Nanobody variants against a Patulibacter DUF559 domain-containing protein

One aspartate stood out on the target, a DUF559 domain-containing protein from Patulibacter: it was the only charged residue in the otherwise nonpolar patch touched by the starting nanobody. All structures and binding effects described here were computed, not measured.

Target sequence: MHRTASEFERQLLTLVREHGLPLPLVNEIVLGFEVDFLWPDAGLVVEADGERWHAGDDRRRRDRQRDAALVAAGLTVLRIGWHQLTETPLTLVEQLRARLLPSSGLRRA

Starting nanobody: DVQLQESGGGLVQAGGSLRLSCAASGSLLRFIFVGWWRQAPGKEREFVARITKRGATTLADSVKGRFTISIDSAENTLALQMNRLKPEDTAVYYCFALGSGMYWGQGTQVTVSS

Co-folded model of the target and the binder:
Amino acid sequence: MHRTASEFERQLLTLVREHGLPLPLVNEIVLGFEVDFLWPDAGLVVEADGERWHAGDDRRRRDRQRDAALVAAGLTVLRIGWHQLTETPLTLVEQLRARLLPSSGLRRA
Amino acid sequence: DVQLQESGGGLVQAGGSLRLSCAASGSLLRFIFVGWWRQAPGKEREFVARITKRGATTLADSVKGRFTISIDSAENTLALQMNRLKPEDTAVYYCFALGSGMYWGQGTQVTVSS
Repeated sequence: MHRTASEFERQLLTLVREHGLPLPLVNEIVLGFEVDFLWPDAGLVVEADGERWHAGDDRRRRDRQRDAALVAAGLTVLRIGWHQLTETPLTLVEQLRARLLPSSGLRRA
Repeated sequence: DVQLQESGGGLVQAGGSLRLSCAASGSLLRFIFVGWWRQAPGKEREFVARITKRGATTLADSVKGRFTISIDSAENTLALQMNRLKPEDTAVYYCFALGSGMYWGQGTQVTVSS
């Protein structure tokens, strides 16, 4: 199995397209930090879990400070692992749908 | 680097209205979203409202139905229309813009007297 950031991105975007969800901005710079997926209208950030954990204590402290600012700005940060993407993809789609809300204002499809 | 300048704060009686404005030194439409936060004495800063370049808005439950957020792209200003103000709305209101950087205004005081 080839588990890279690019492959995670490709598979998540495929799920989003196949289920008619709004497309995210990908690798957008927010507060000087590259976020994996951003839906601005929904205020949702999605990050691939585990790709960022090799950093030292100074980077972790800066990441926590930026995450706090993003939450203070009203963004939701959701971390998604490979298991969610590959083993329970329909559950993930429903979690995304609930947060992204249909254009008709319905909370669920 | 953008500079944000709030205006429109002041003293108003309960039930009254105020309109806050935020002018930016660069285009507001370059940001992921822009919005307003407030901080009352002795309380944590709290989210009030945000709007995206596509016009999607989000308001805090405490202000829904009373506050309206908008961008005037021709004037490059962000506005917060505050109606039916309550003493609990008394706070310093901050304009906020989020993009590659984080930018805050200096804050404008809103005081709602009973």

Numbering runs sequentially along each chain and follows no antibody scheme. Every replacement was in the nanobody, and each variant was built on and compared with the best design so far.

Variant 1. Arg54→Thr changed a CDR2 residue that lay against target Asp41 and formed a salt bridge with it. The replacement was predicted to boost binding and was kept. Thr54 made a hydrogen bond to the same aspartate. A short hydroxyl side chain may satisfy the carboxylate without the cost of immobilizing a long, flexible arginine.

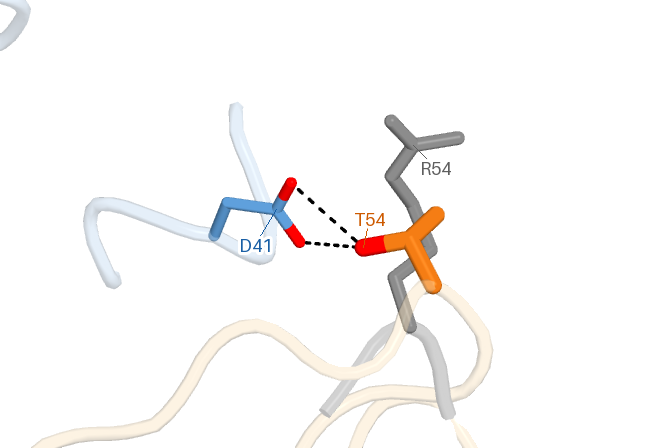
Arg54→Thr beside target Asp41, with the old side chain in gray, the new one in orange and the target in blue. Dashes in these pictures mark polar contacts in a single prediction; the text goes by what most predictions agree on, which may be fewer bonds.

Variant 2. Leu98→Pro + Ser100→Gly altered CDR3, where the leucine touched target Val30, Leu31 and Ala73 and the serine's backbone hydrogen-bonded to that of target Leu31 and Gly32. The pair was computed to be unfavorable. No reliable binding arrangement emerged. Proline restricts the backbone and glycine loosens it, so either could have disturbed the pairing.

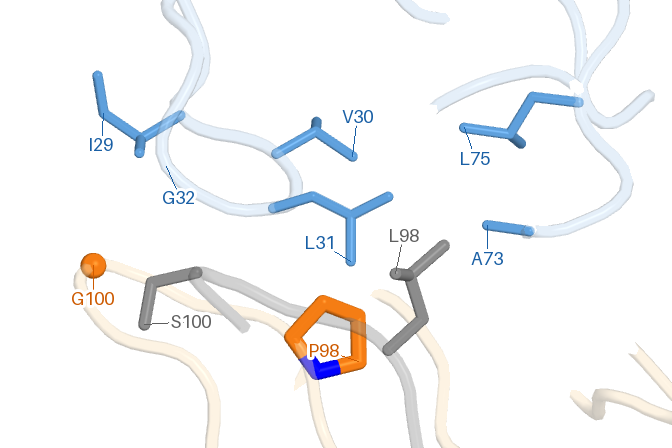
Leu98→Pro + Ser100→Gly near target Val30, Leu31, Gly32 and Ala73.

Variant 3. Thr54→Ile replaced the residue hydrogen-bonded to target Asp41. This was a far poorer predicted binder, and its placement was uncertain. Isoleucine is branched like threonine but has no hydroxyl, which suggested that the aspartate needed a polar partner here.

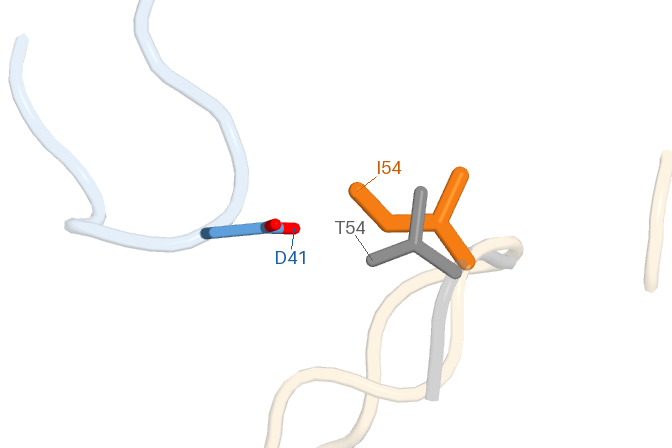
Thr54→Ile, overlaid on the earlier pose, beside target Asp41.

Variant 4. Phe33→Glu + Thr52→Leu changed a CDR1 ring resting on target Leu75 and a CDR2 threonine that touched target Pro40 and hydrogen-bonded to Asp41. Together they were predicted to diminish binding sharply. The complex could not be modelled with confidence. A charge beside leucine and a lost hydrogen bond were both plausible causes.

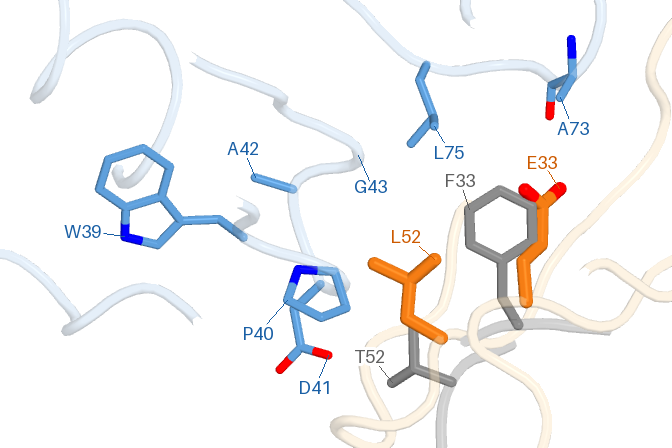
Phe33→Glu + Thr52→Leu, overlaid on the earlier pose, near target Pro40, Asp41 and Leu75.

Variant 5. In Ile32→Phe + Arg50→Gly, the original CDR1 isoleucine nestled against target Val30, Leu38 and Pro40, and the CDR2 arginine hydrogen-bonded to the backbone of target Gly74. The combination was computed to be strongly unfavorable. It gave no trustworthy pose. The ring may have fitted badly, and glycine had no side chain to reach Gly74, but these effects could not be separated.

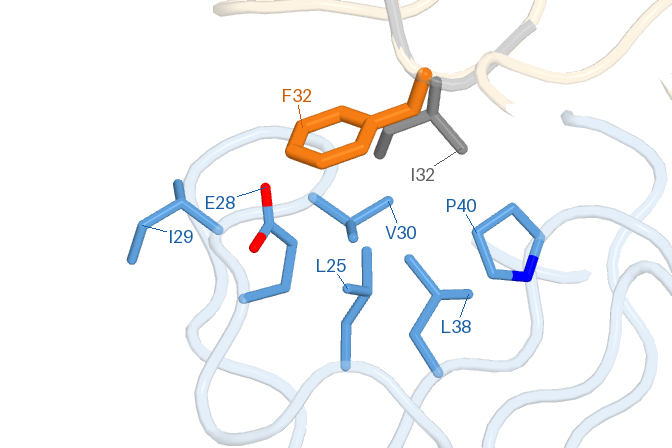
The Ile32→Phe replacement, overlaid on the earlier pose, near target Val30, Leu38 and Pro40.

Variant 6. Phe33→Ile exchanged the ring on target Leu75 for a smaller nonpolar group. Predicted binding diminished, and no dependable arrangement was found. Hydrophobicity alone seemed insufficient, so the ring's reach or flat shape may have mattered.

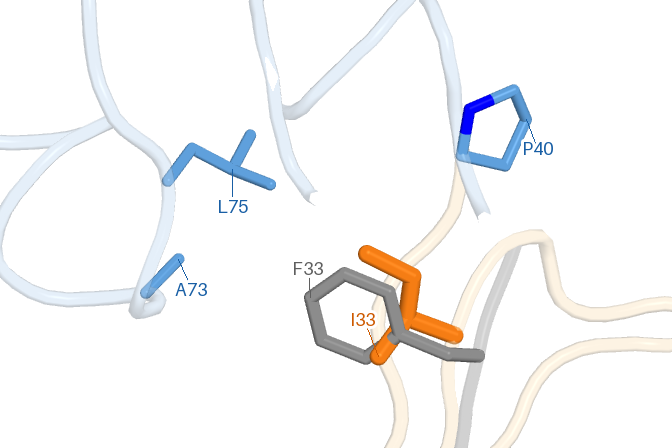
Phe33→Ile near target Pro40, Ala73 and Leu75.

Variant 7. Arg50→Tyr replaced the hydrogen-bond partner of target Gly74. The result was a much poorer predicted binder, without a settled position on the target. Tyrosine can donate a hydrogen bond, but its rigid ring probably could not approach the backbone as arginine did.

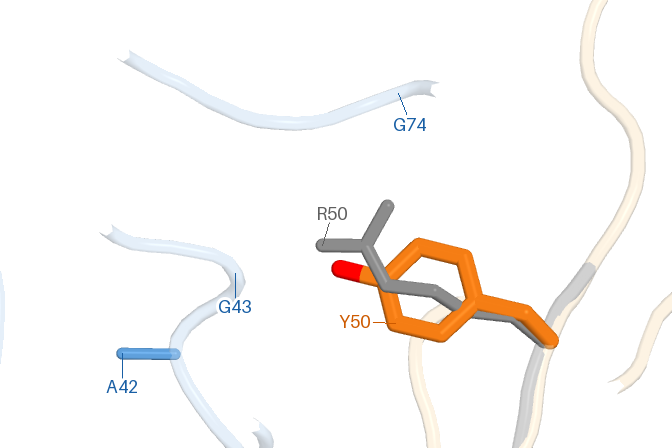
Arg50→Tyr, overlaid on the earlier pose, near target Ala42, Gly43 and Gly74.

Variant 8. Ile32→Trp enlarged the residue lying on target Val30, Leu38 and Pro40. The change was computed to be unfavorable. Tryptophan kept those contacts and also reached target Leu25, Glu28 and Ile29. Meanwhile, nanobody Thr52 lost touch with Pro40, and Thr54 settled against Asp41. The bulky ring may have shifted CDR2, so that touching more of the target did not mean fitting it better.

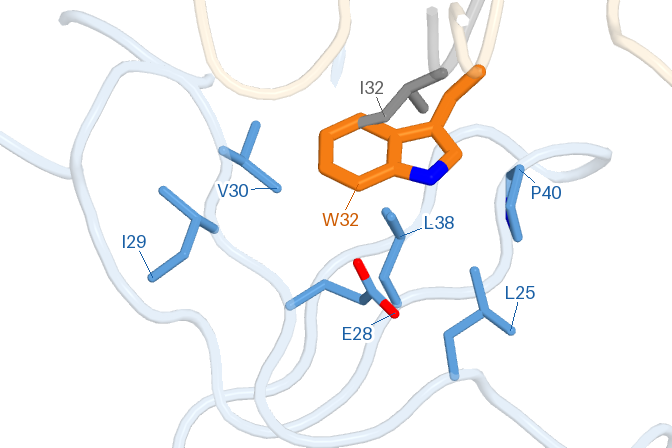
Ile32→Trp among target Leu25, Glu28, Ile29, Val30, Leu38 and Pro40.

Variant 9. Ile32→Thr put a smaller side chain at the same cluster of target Val30, Leu38 and Pro40. It was predicted to diminish binding, and the docking was uncertain. Threonine kept the branching but presumably covered less surface and brought a hydroxyl into oily surroundings.

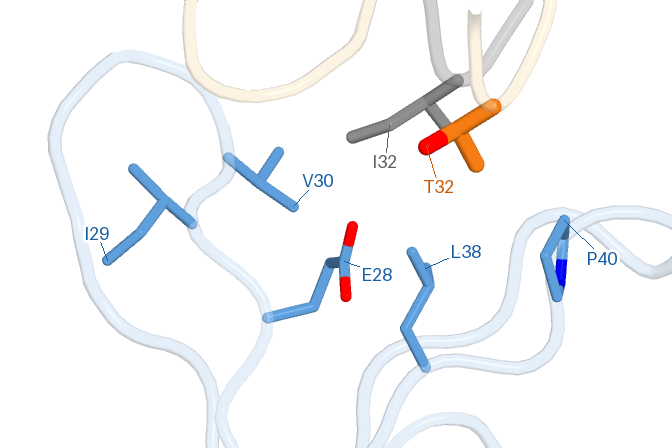
Ile32→Thr near target Val30, Leu38 and Pro40.

Variant 10. Thr57→Tyr + Gly101→Arg changed a CDR2 residue with no consistent target contact and a CDR3 residue that grazed target Leu31. This better predicted binder became the best design so far, and both replacements were carried forward. Tyr57 lay against Leu106 and Arg108 near the target's C terminus, while Arg101 still only brushed Leu31. An aromatic ring suits both leucine and the flat end of arginine, making the new packing a plausible explanation, though neither replacement was tested alone.

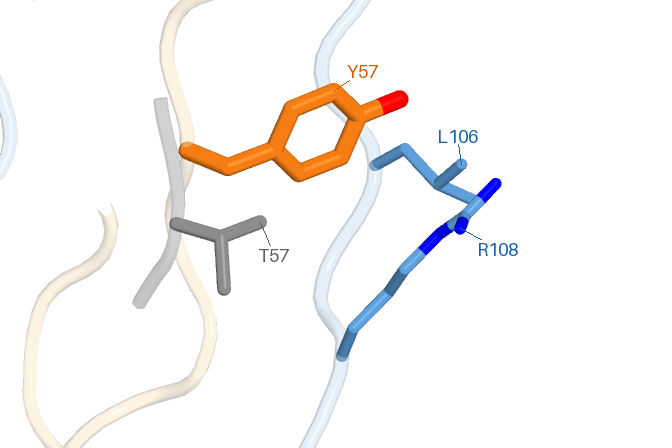
The Thr57→Tyr replacement beside target Leu106 and Arg108.

Variant 11. Arg50→Asp + Thr52→Lys replaced the CDR2 residues that hydrogen-bonded to target Gly74 and Asp41, the second also touching Pro40. Predicted binding fell steeply, and no credible pose remained. Aspartate cannot normally donate a hydrogen bond to a backbone carbonyl, and lysine, despite complementing Asp41 in charge, may have been too long.

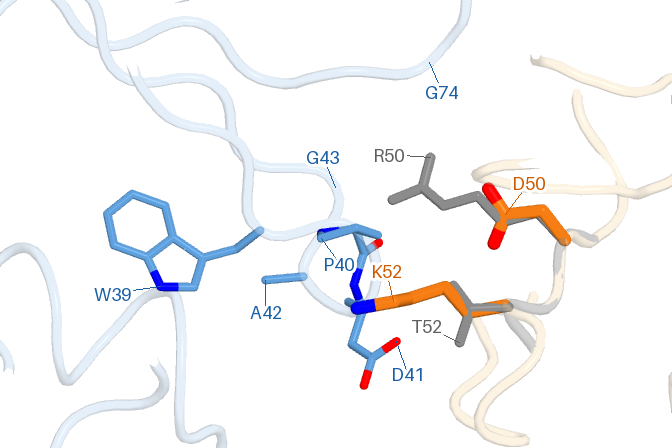
Arg50→Asp + Thr52→Lys, overlaid on the earlier pose, near target Pro40, Asp41 and Gly74.

Variant 12. Thr54→Arg + Tyr57→Thr restored two starting residues, replacing the threonine bonded to target Asp41 and the tyrosine on target Leu106 and Arg108. The reversal was computed to be unfavorable. The salt bridge to Asp41 returned, but position 57 lost its steady contacts. This agreed with the earlier gains without showing how much each position contributed.

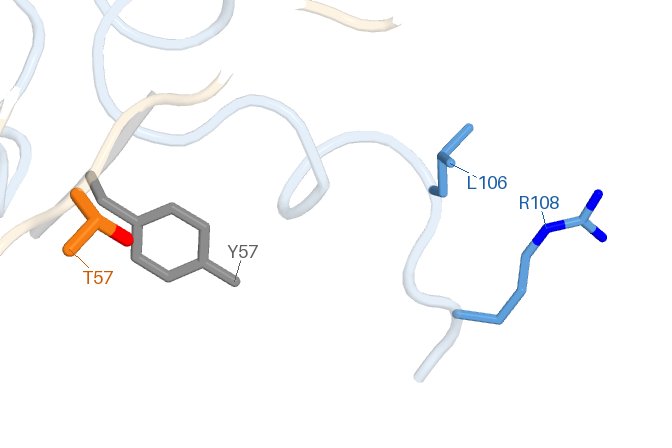
The Tyr57→Thr replacement near target Leu106 and Arg108.

Variant 13. Ile32→Met offered target Val30, Leu38 and Pro40 an unbranched side chain in place of isoleucine. It was predicted to diminish binding greatly. Methionine kept Val30 and Leu38 but missed Pro40. Nanobody Phe33 picked up target Pro40 and Gly43, and nanobody Leu98 lost Val30. The rearrangement suggested that isoleucine's compact shape helped seat its neighbors.

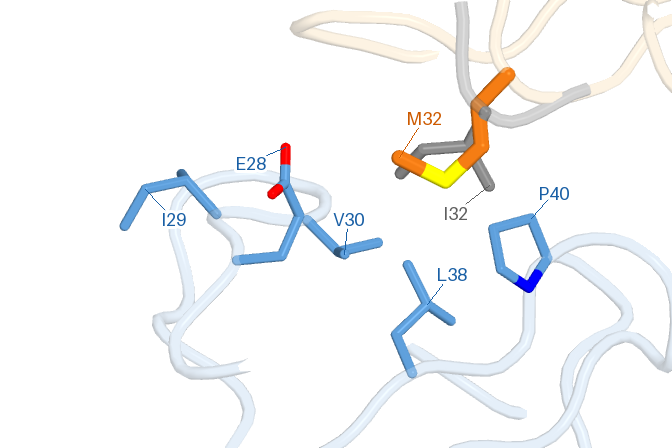
Ile32→Met near target Val30, Leu38 and Pro40.

Variant 14. Tyr57→Leu + Ser100→Phe changed the ring on target Leu106 and Arg108 and the serine paired through its backbone with target Leu31 and Gly32. A far poorer predicted binder resulted. Leu57 made no lasting contact. Phe100 reached target Ile29 and kept the Gly32 bond but lost the one to Leu31, while nanobody framework residue Trp37 gained contact with target Ala73. The losses apparently outweighed the added packing.

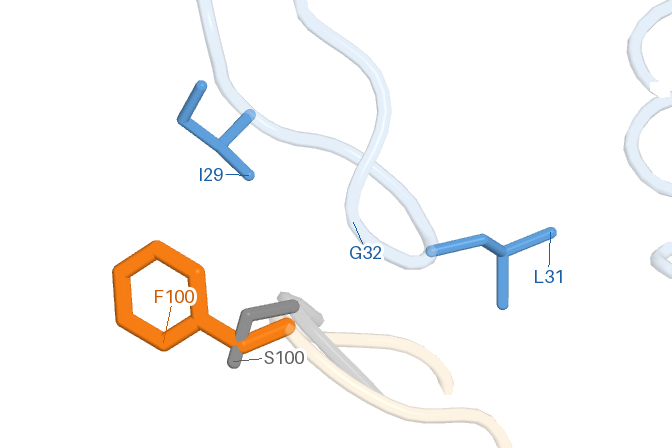
The Ser100→Phe replacement beside target Ile29, Leu31 and Gly32.

Variant 15. Ala56→Lys lengthened a CDR2 residue that sat against target Asp41. The computed effect was unfavorable. Lysine still touched the aspartate but formed no salt bridge, so it may have added bulk and flexibility without a compensating charge pair.

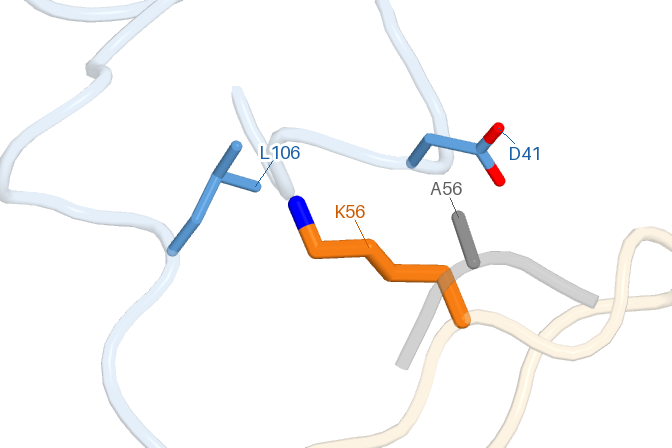
Ala56→Lys near target Asp41 and Leu106.

Variant 16. Ile32→Leu + Phe33→Lys changed the CDR1 residues covering target Val30, Leu38, Pro40 and Leu75. The pair was predicted to diminish binding severely, and the nanobody could not be placed reliably. Leucine's different branching, a charge on a nonpolar surface, or both could have been responsible.

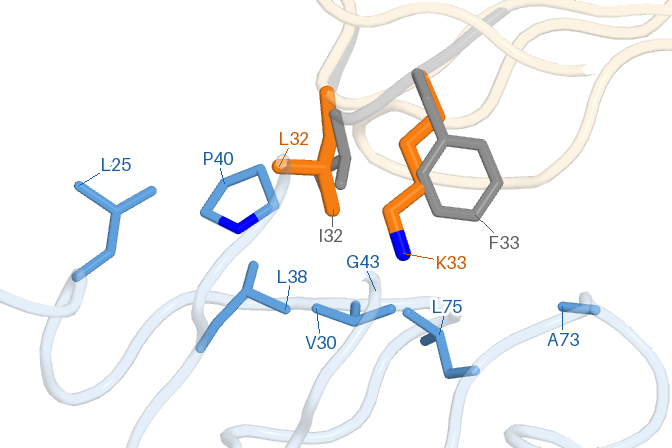
Ile32→Leu + Phe33→Lys, overlaid on the earlier pose, near target Val30, Leu38, Pro40 and Leu75.

Variant 17. Ser100→Leu + Arg101→Leu replaced the serine backbone-bonded to target Leu31 and Gly32 and the arginine that skimmed Leu31. This variant was a poorer predicted binder. Leu100 kept both bonds and added contact with target Ile29, while Leu101 remained marginal. The contacts did not explain the decline.

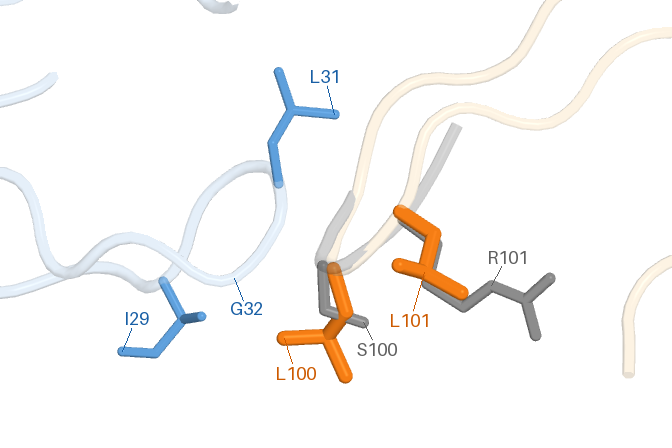
Ser100→Leu + Arg101→Leu near target Ile29, Leu31 and Gly32.

Variant 18. Thr58→Val swapped a hydroxyl for a methyl group on a CDR2 residue with no regular target contact. It was computed to be favorable and joined the best design so far. Val58 only grazed target Leu106, too little to account clearly for the gain. An indirect effect on the neighboring Tyr57 was possible.

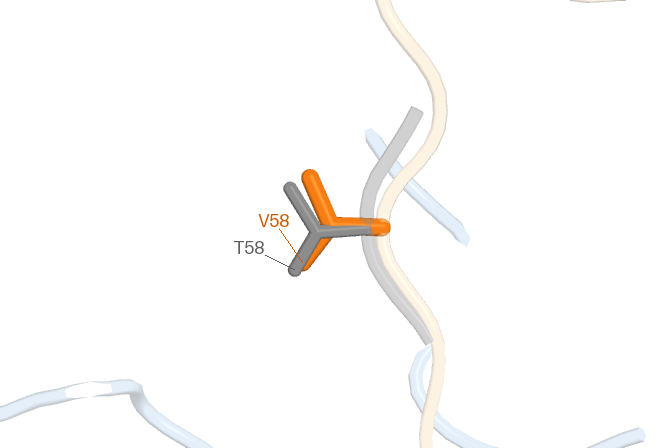
Thr58→Val, with no target residue close enough to be drawn.

Variant 19. Thr52→Ile changed the residue that touched target Pro40 and hydrogen-bonded to Asp41. Binding was predicted to diminish markedly, with no convincing pose. Since the branching was preserved, the missing hydroxyl was the likeliest cause, although the extra bulk may have contributed.

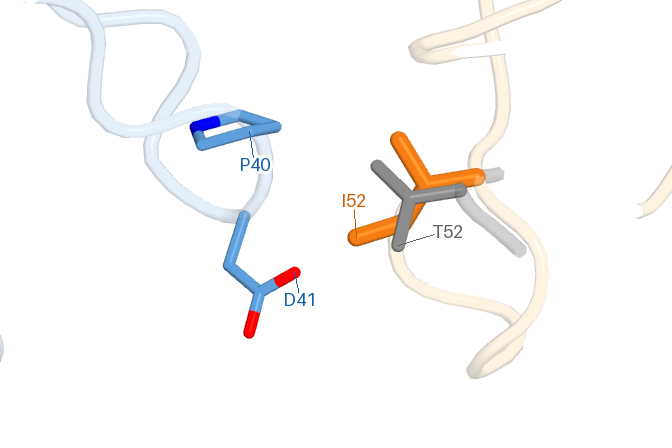
Thr52→Ile beside target Pro40 and Asp41.

The best design overall was variant 18, carrying Arg54→Thr + Thr57→Tyr + Thr58→Val + Gly101→Arg. It was a far better predicted binder than the start, with a moderately confident interface.

Final nanobody: DVQLQESGGGLVQAGGSLRLSCAASGSLLRFIFVGWWRQAPGKEREFVARITKTGAYVLADSVKGRFTISIDSAENTLALQMNRLKPEDTAVYYCFALGSRMYWGQGTQVTVSS

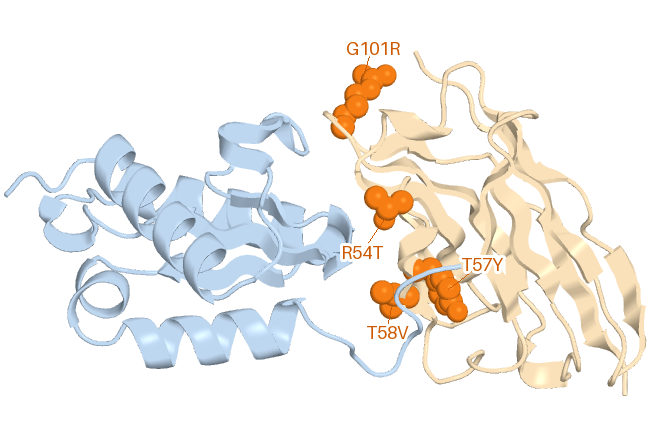
The final complex, with the target in pale blue, the nanobody in pale orange and the side chains that differ from the start as orange spheres.

Around target Asp41, the predictions favored short side chains: hydroxyl-bearing threonines at nanobody positions 52 and 54, and alanine at 56. On the nonpolar surface they favored isoleucine at 32 against target Val30, Leu38 and Pro40, and phenylalanine at 33 against Leu75. Arginine at 50 supplied the hydrogen bond to target Gly74. In CDR3, the preferred design kept Leu98 on target Leu31, Ala73 and Leu75, with Gly99 and Ser100 pairing backbone to backbone along target Leu31 and Gly32.

The favored CDR2, with tyrosine at 57 and valine at 58, also engaged the target's tail. In the final model, nanobody Tyr57 lay on target Arg108 and Ala109 and made a backbone hydrogen bond with Arg107. Nanobody Gly55 paired with the backbone of Ala109, and Thr54 bonded to Arg108 as well as Asp41.

The predictions argued against nonpolar replacements for the threonines at Asp41, long cations added there for charge alone, reshaping Ile32 or Phe33, and giving up Arg50. Bulky nonpolar residues at 100 also fared worse, though only in paired replacements. Close fit and satisfied hydrogen bonds appeared to count for more than extra contact.